Our target is the protein-export protein SecB from Pseudomonadota: MSMQSPEGGPPPADSPHLRVIAQYVKELSFRNPMAATSARAADAQPTIDMGVEVKSRPIGDAGDAYEVDLHISVDAKRDDQAMFSVDLTYSGLFQFMNVQQSDVEPLLWIECPRLLFPFSRQILAEITREGGYPPLLINPIDFTPLYWAELREREAKGAPVDFQQPNPFGEPR

Our starting nanobody, numbered sequentially along its chain, is: EVQLVESGGGLVQAGESLRLSCAASGSISGILRMGWYRQPPGKQREGVAAITIGGDIYYAESVKGRFAISKANAKNTVYLQMNSLRPEDTAVYYCKVQRFLVNYWGQGTQVTVSS

Every structure and outcome here comes from computation, and none from a measurement of binding.

We begin with V102L in the binder's CDR3. The starting design cannot be placed reliably on SecB, so Val102 has no known partners. Computed binding goes down. The variant's placement is just as uncertain, leaving no contacts to explain the drop, and the starting design remains the current lead.

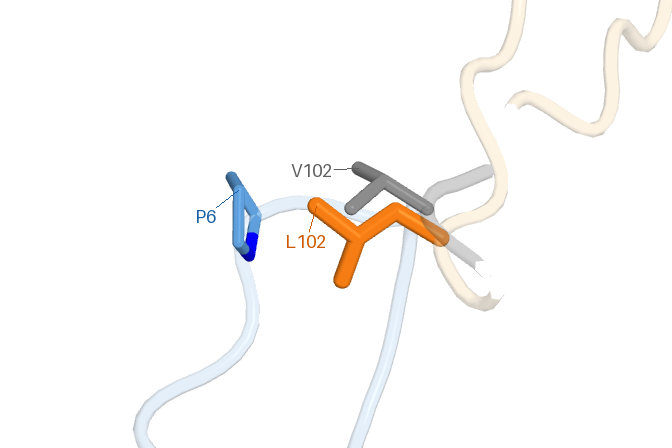
V102L is shown near target Pro6, with the old side chain gray, the new one orange and the target blue. The close-ups each come from a single predicted structure, whose polar contacts are dashed; the description keeps to bonds found in a majority of the models.

Next, Y58W enlarges an aromatic ring in CDR2, while L101V shortens a CDR3 side chain. Neither original residue has contacts we can trust. This variant comes out behind in the prediction. It too lacks a settled position, so we cannot say why, or which mutation is responsible.

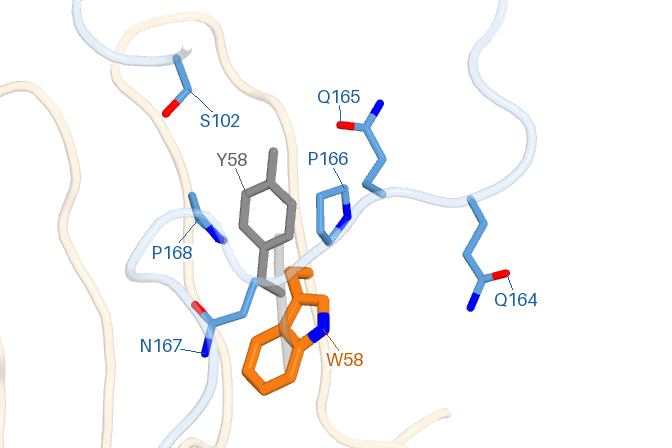
Y58W is shown with target Ser102 and Gln164 through Pro168.

S29D puts a negative charge into CDR1, replacing a serine with no established partners. Computed binding goes up sharply, and this becomes the current lead. The nanobody now takes a defined position, with its Asp29 just grazing target Arg114, Asp142 and Thr144. Attraction to the arginine may help orient the loop, but such light contact, with another acid nearby, hardly explains so large a gain.

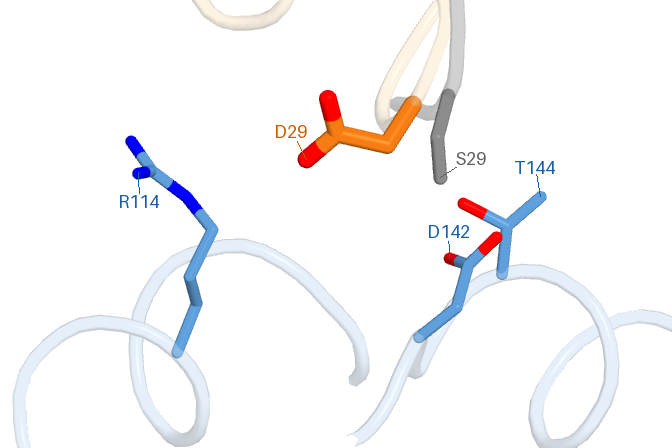
S29D is shown with target Arg114, Asp142 and Thr144.

With Asp29 in place, consider Y58R and L101S. The binder's Tyr58 rests against target Pro168, and its Leu101 nestles among target Pro16, His17, Val99 and Leu107. The variant is predicted to bind far worse. The defined placement disappears. A small, polar serine probably suits that largely nonpolar patch poorly, though losing the ring at position 58 may also matter.

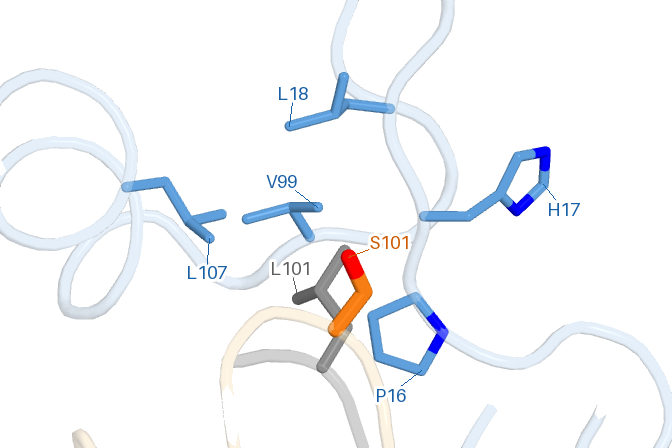
L101S is shown with target Pro16, His17, Leu18, Val99 and Leu107.

Back in CDR1, L32F replaces a leucine lying against Asp103, Pro106 and Leu107 on a target helix. The variant is superior by the score, so we carry Phe32 forward. Its ring meets the same residues, while the binder's Phe100 gives up contact with target Leu107. A broader, flatter side chain plausibly covers this stretch of helix more fully.

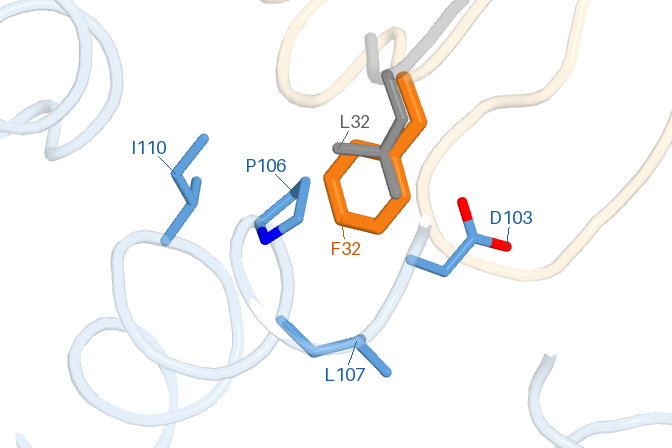
L32F is shown with target Asp103, Pro106, Leu107 and Ile110.

What about F100R? In the current lead, this CDR3 phenylalanine leans on target Ile110, Glu111 and Arg114. We get a design expected to be a much weaker binder. The new arginine forms a salt bridge with Glu111, but loses Ile110 and brings its positive charge close to Arg114. Elsewhere, binder Ile53 stops packing against target Trp148, and binder Arg99 no longer sits near Arg114. The lost nonpolar contact and new repulsion seem to outweigh the salt bridge.

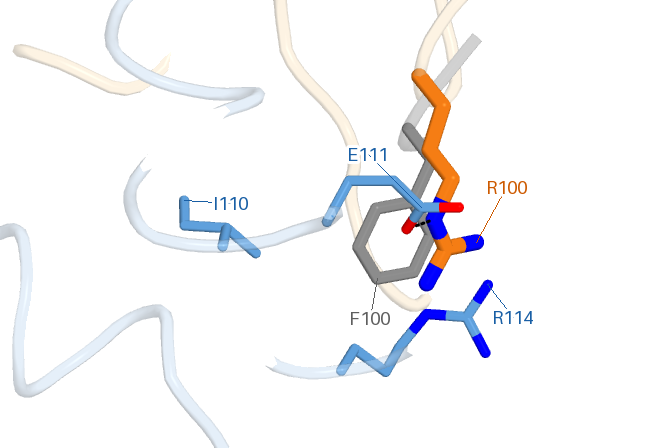
F100R is shown with target Ile110, Glu111 and Arg114.

F100T exchanges the same ring, with the same partners, for a small, uncharged side chain. It comes out far behind in the prediction. No reliable complex emerges. Since threonine adds no charge, repulsion cannot account for both results, and the likelier common cause is the missing hydrophobic ring.

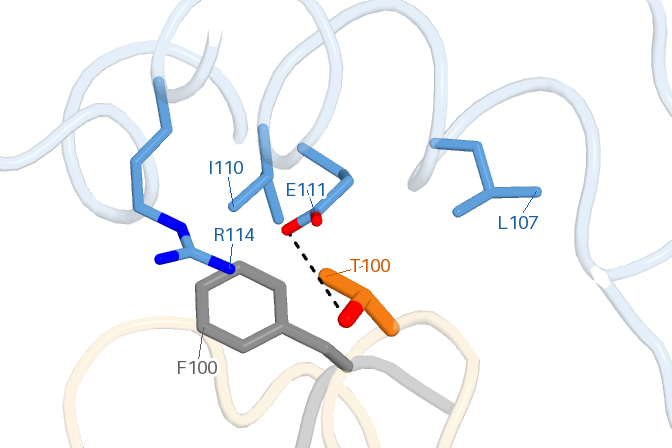
F100T is shown with target Leu107, Ile110, Glu111 and Arg114.

We move to CDR2 for I53P. The binder's Ile53 contacts target Pro106, Tyr147 and Trp148, and its backbone hydrogen-bonds to that tryptophan. Computed binding goes down steeply. The nanobody loses its defined position. Proline restricts the backbone and has no amide hydrogen, so it may disturb both the loop's shape and that bond.

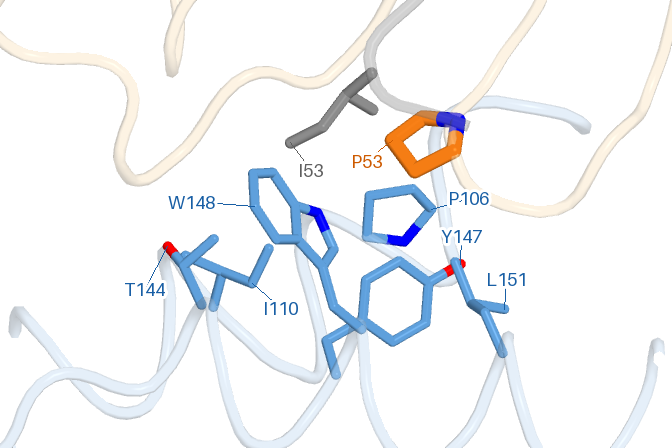
I53P is shown with target Pro106, Ile110, Thr144, Tyr147, Trp148 and Leu151.

Now take G30D with I53A. Gly30, in CDR1, only brushes target Thr144, while Ile53 makes the contacts we just saw. This pair is far inferior by the score. Again there is no dependable placement. Alanine may be too short to fill the isoleucine's space, or CDR1 may need its flexible glycine; the variant cannot separate these ideas.

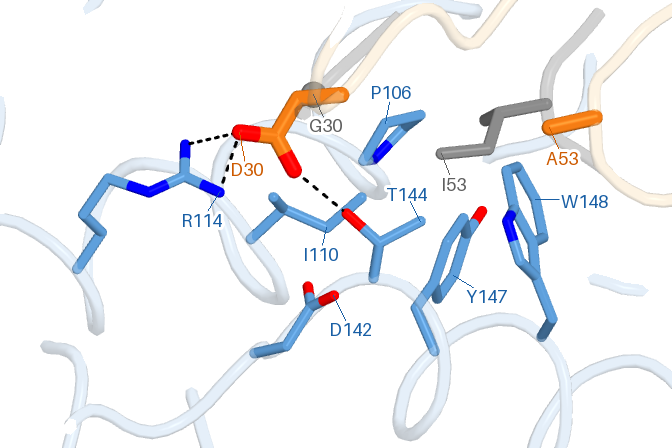
G30D and I53A are shown with target residues including Pro106, Thr144, Tyr147 and Trp148.

Another pairing is I53V with G54Q. It trims the same isoleucine by one carbon and gives a side chain to binder Gly54, which lightly touches target Leu151. The variant is predicted to bind better and becomes the current lead. Val53 keeps target Pro106, Tyr147 and the backbone hydrogen bond to Trp148, though it no longer packs against the tryptophan. Gln54 hydrogen-bonds to target Tyr147 and lies along both it and Leu151. Meanwhile, binder Phe32 reaches target Ile110, and binder Leu101 leaves target Val99. The glutamine's contacts are an appealing explanation, but neither mutation is tested alone.

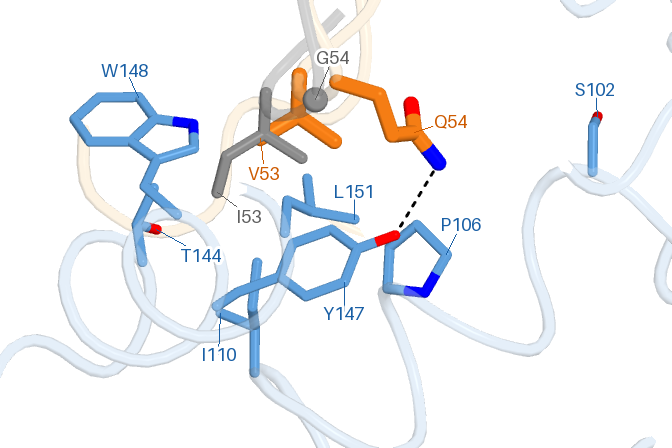
I53V and G54Q are shown with target residues including Pro106, Tyr147, Trp148 and Leu151.

N103A removes the amide of a CDR3 asparagine that makes only glancing contact with target Glu7. Computed binding goes down by a wide margin. The alanine finds no steady partner, and the nanobody shifts. Its Phe32 loses target Ile110, its Val53 trades target Pro106 for Leu151, and its Arg33 gains target Gln100 but drops a hydrogen bond to Ser102. Binder Gln54 now bonds to that serine's backbone. Perhaps the asparagine supports the shape of CDR3, which would let a peripheral residue influence the whole interface.

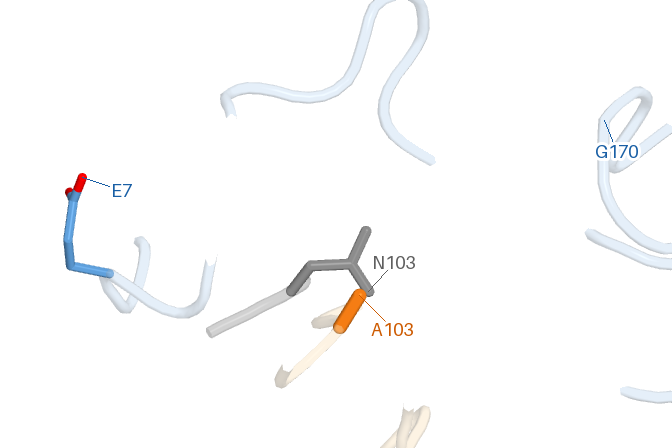
N103A is shown with target Glu7 and Gly170.

Next come F32L and Y58H. Binder Phe32 currently covers target Asp103, Pro106, Leu107 and Ile110, and binder Tyr58 sits on target Pro168. The result is expected to be a weaker binder. Histidine keeps the proline contact, but Leu32 reaches only Pro106 and Leu107. Binder Leu101 also swaps target Asp103 for Val99. This fits the earlier preference for phenylalanine at position 32, although the histidine may contribute.

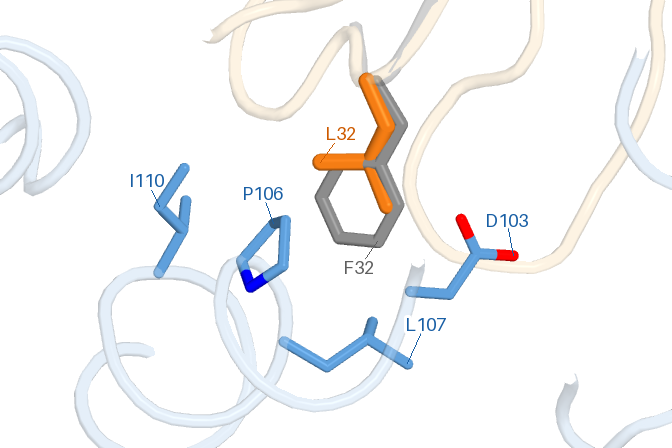
F32L is shown with target Asp103, Pro106, Leu107 and Ile110.

F32L appears again, this time with Q54D, which replaces the glutamine spanning target Tyr147 and Leu151. By the score, this variant is far inferior to the current lead. The nanobody moves, leaving Leu32 with only target Leu107. Asp54 still touches and hydrogen-bonds to Tyr147 but misses Leu151. Binder Val53 and Tyr58 gain target Trp148 and Phe169, respectively, and binder Leu101 again exchanges Asp103 for Val99. Those gains apparently cannot offset the reduced reach of two smaller side chains.

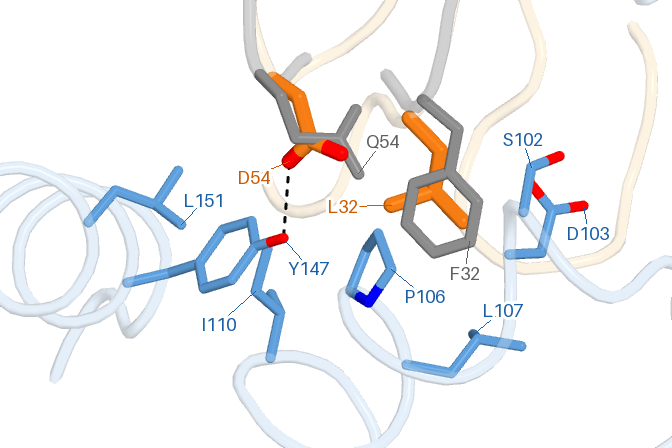
F32L and Q54D are shown with target residues including Pro106, Leu107, Tyr147 and Leu151.

In CDR3, F100Y adds a hydroxyl to the ring facing target Ile110, Glu111 and Arg114, and L101G removes the side chain touching target Pro16, His17, Asp103 and Leu107. The pair is predicted to bind much worse. The complex is no longer well defined. Losing the leucine is a plausible cause, as every variant replacing it has fallen behind, but each carries a second mutation, and here the hydroxyl could also hurt.

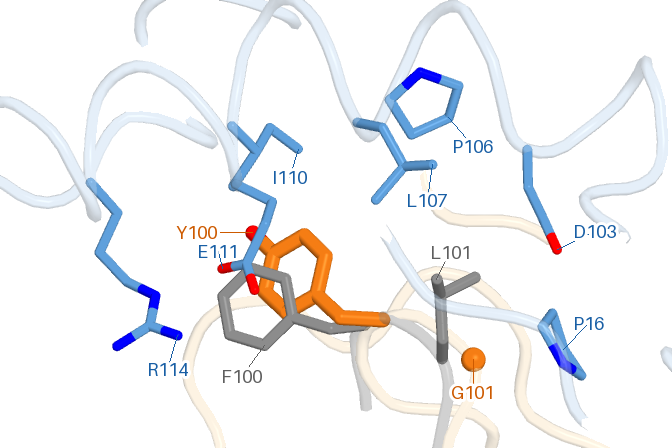
F100Y and L101G are laid onto the earlier design's pose, near target residues including Pro16, Leu107, Ile110 and Arg114.

Q98R changes a CDR3 glutamine that hydrogen-bonds to target Asp103. In the prediction, it comes out far behind. There is no trustworthy placement in which to look for a salt bridge. The binder's Arg33 already pairs with that aspartate in the current lead, so another long, positive side chain may bring crowding and repulsion.

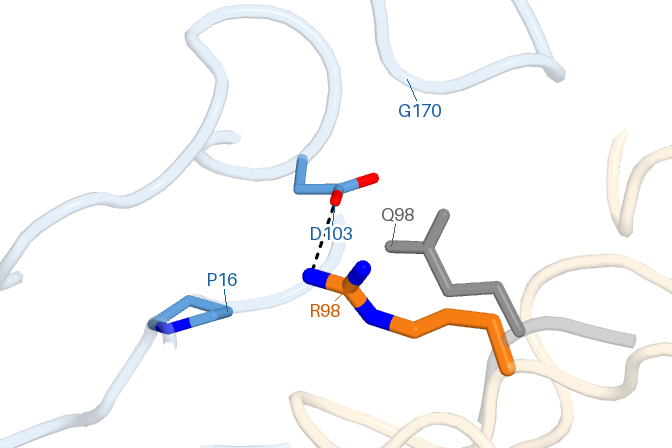
Q98R is shown with target Pro16, Asp103 and Gly170.

R33Y replaces that CDR1 arginine, which, besides its salt bridge to target Asp103, hydrogen-bonds to Ser102 and touches Gly170. Computed binding goes down heavily. The nanobody cannot be positioned with confidence. Tyrosine has no positive charge to offer the aspartate, which suggests that this polar network helps anchor the binder.

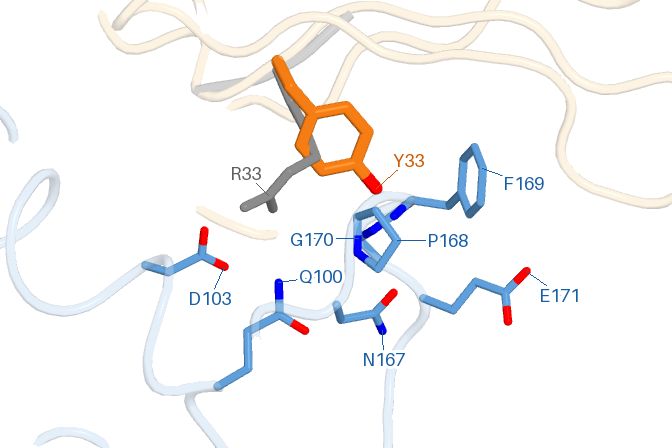
R33Y is laid onto the earlier design's pose, near target Gln100, Asp103 and Asn167 through Glu171.

The best design overall carries S29D, L32F, I53V and G54Q. It is predicted to bind far better than the start, with moderate confidence in the modelled interface. Its sequence is: EVQLVESGGGLVQAGESLRLSCAASGSIDGIFRMGWYRQPPGKQREGVAAITVQGDIYYAESVKGRFAISKANAKNTVYLQMNSLRPEDTAVYYCKVQRFLVNYWGQGTQVTVSS

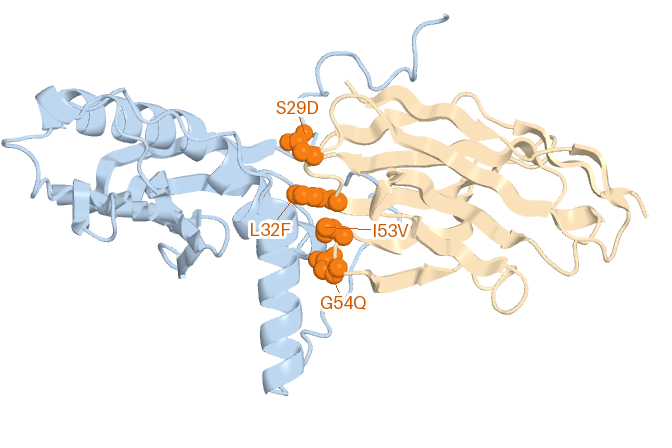
The final complex shows SecB in pale blue and the nanobody in pale orange, with side chains changed from the start as orange spheres.

So what does SecB want from a binder? The predictions favor hydrophobic cover for its helix around Pro106, Leu107 and Ile110, supplied by phenylalanines at binder positions 32 and 100 and probably leucine at 101. Target Asp103 is best served by the binder's Arg33 and neutral Gln98. Around target Tyr147, Trp148 and Leu151, the favored CDR2 pair is a branched valine at 53 and a long, hydrogen-bonding glutamine at 54, with framework Asn73 also touching the tryptophan.

The predictions also favor binder Asp29 and Asn103, despite their faint contacts. Binder Tyr37, Ala50, Tyr58 and Lys96 meet the target loop around Pro168 and Phe169, though their individual contributions are untested. What to avoid, on this evidence, is shrinking the hydrophobic anchors or making them polar, putting proline at 53, removing the charge at 33, and adding arginine at 98 or 100 simply because an acid lies nearby.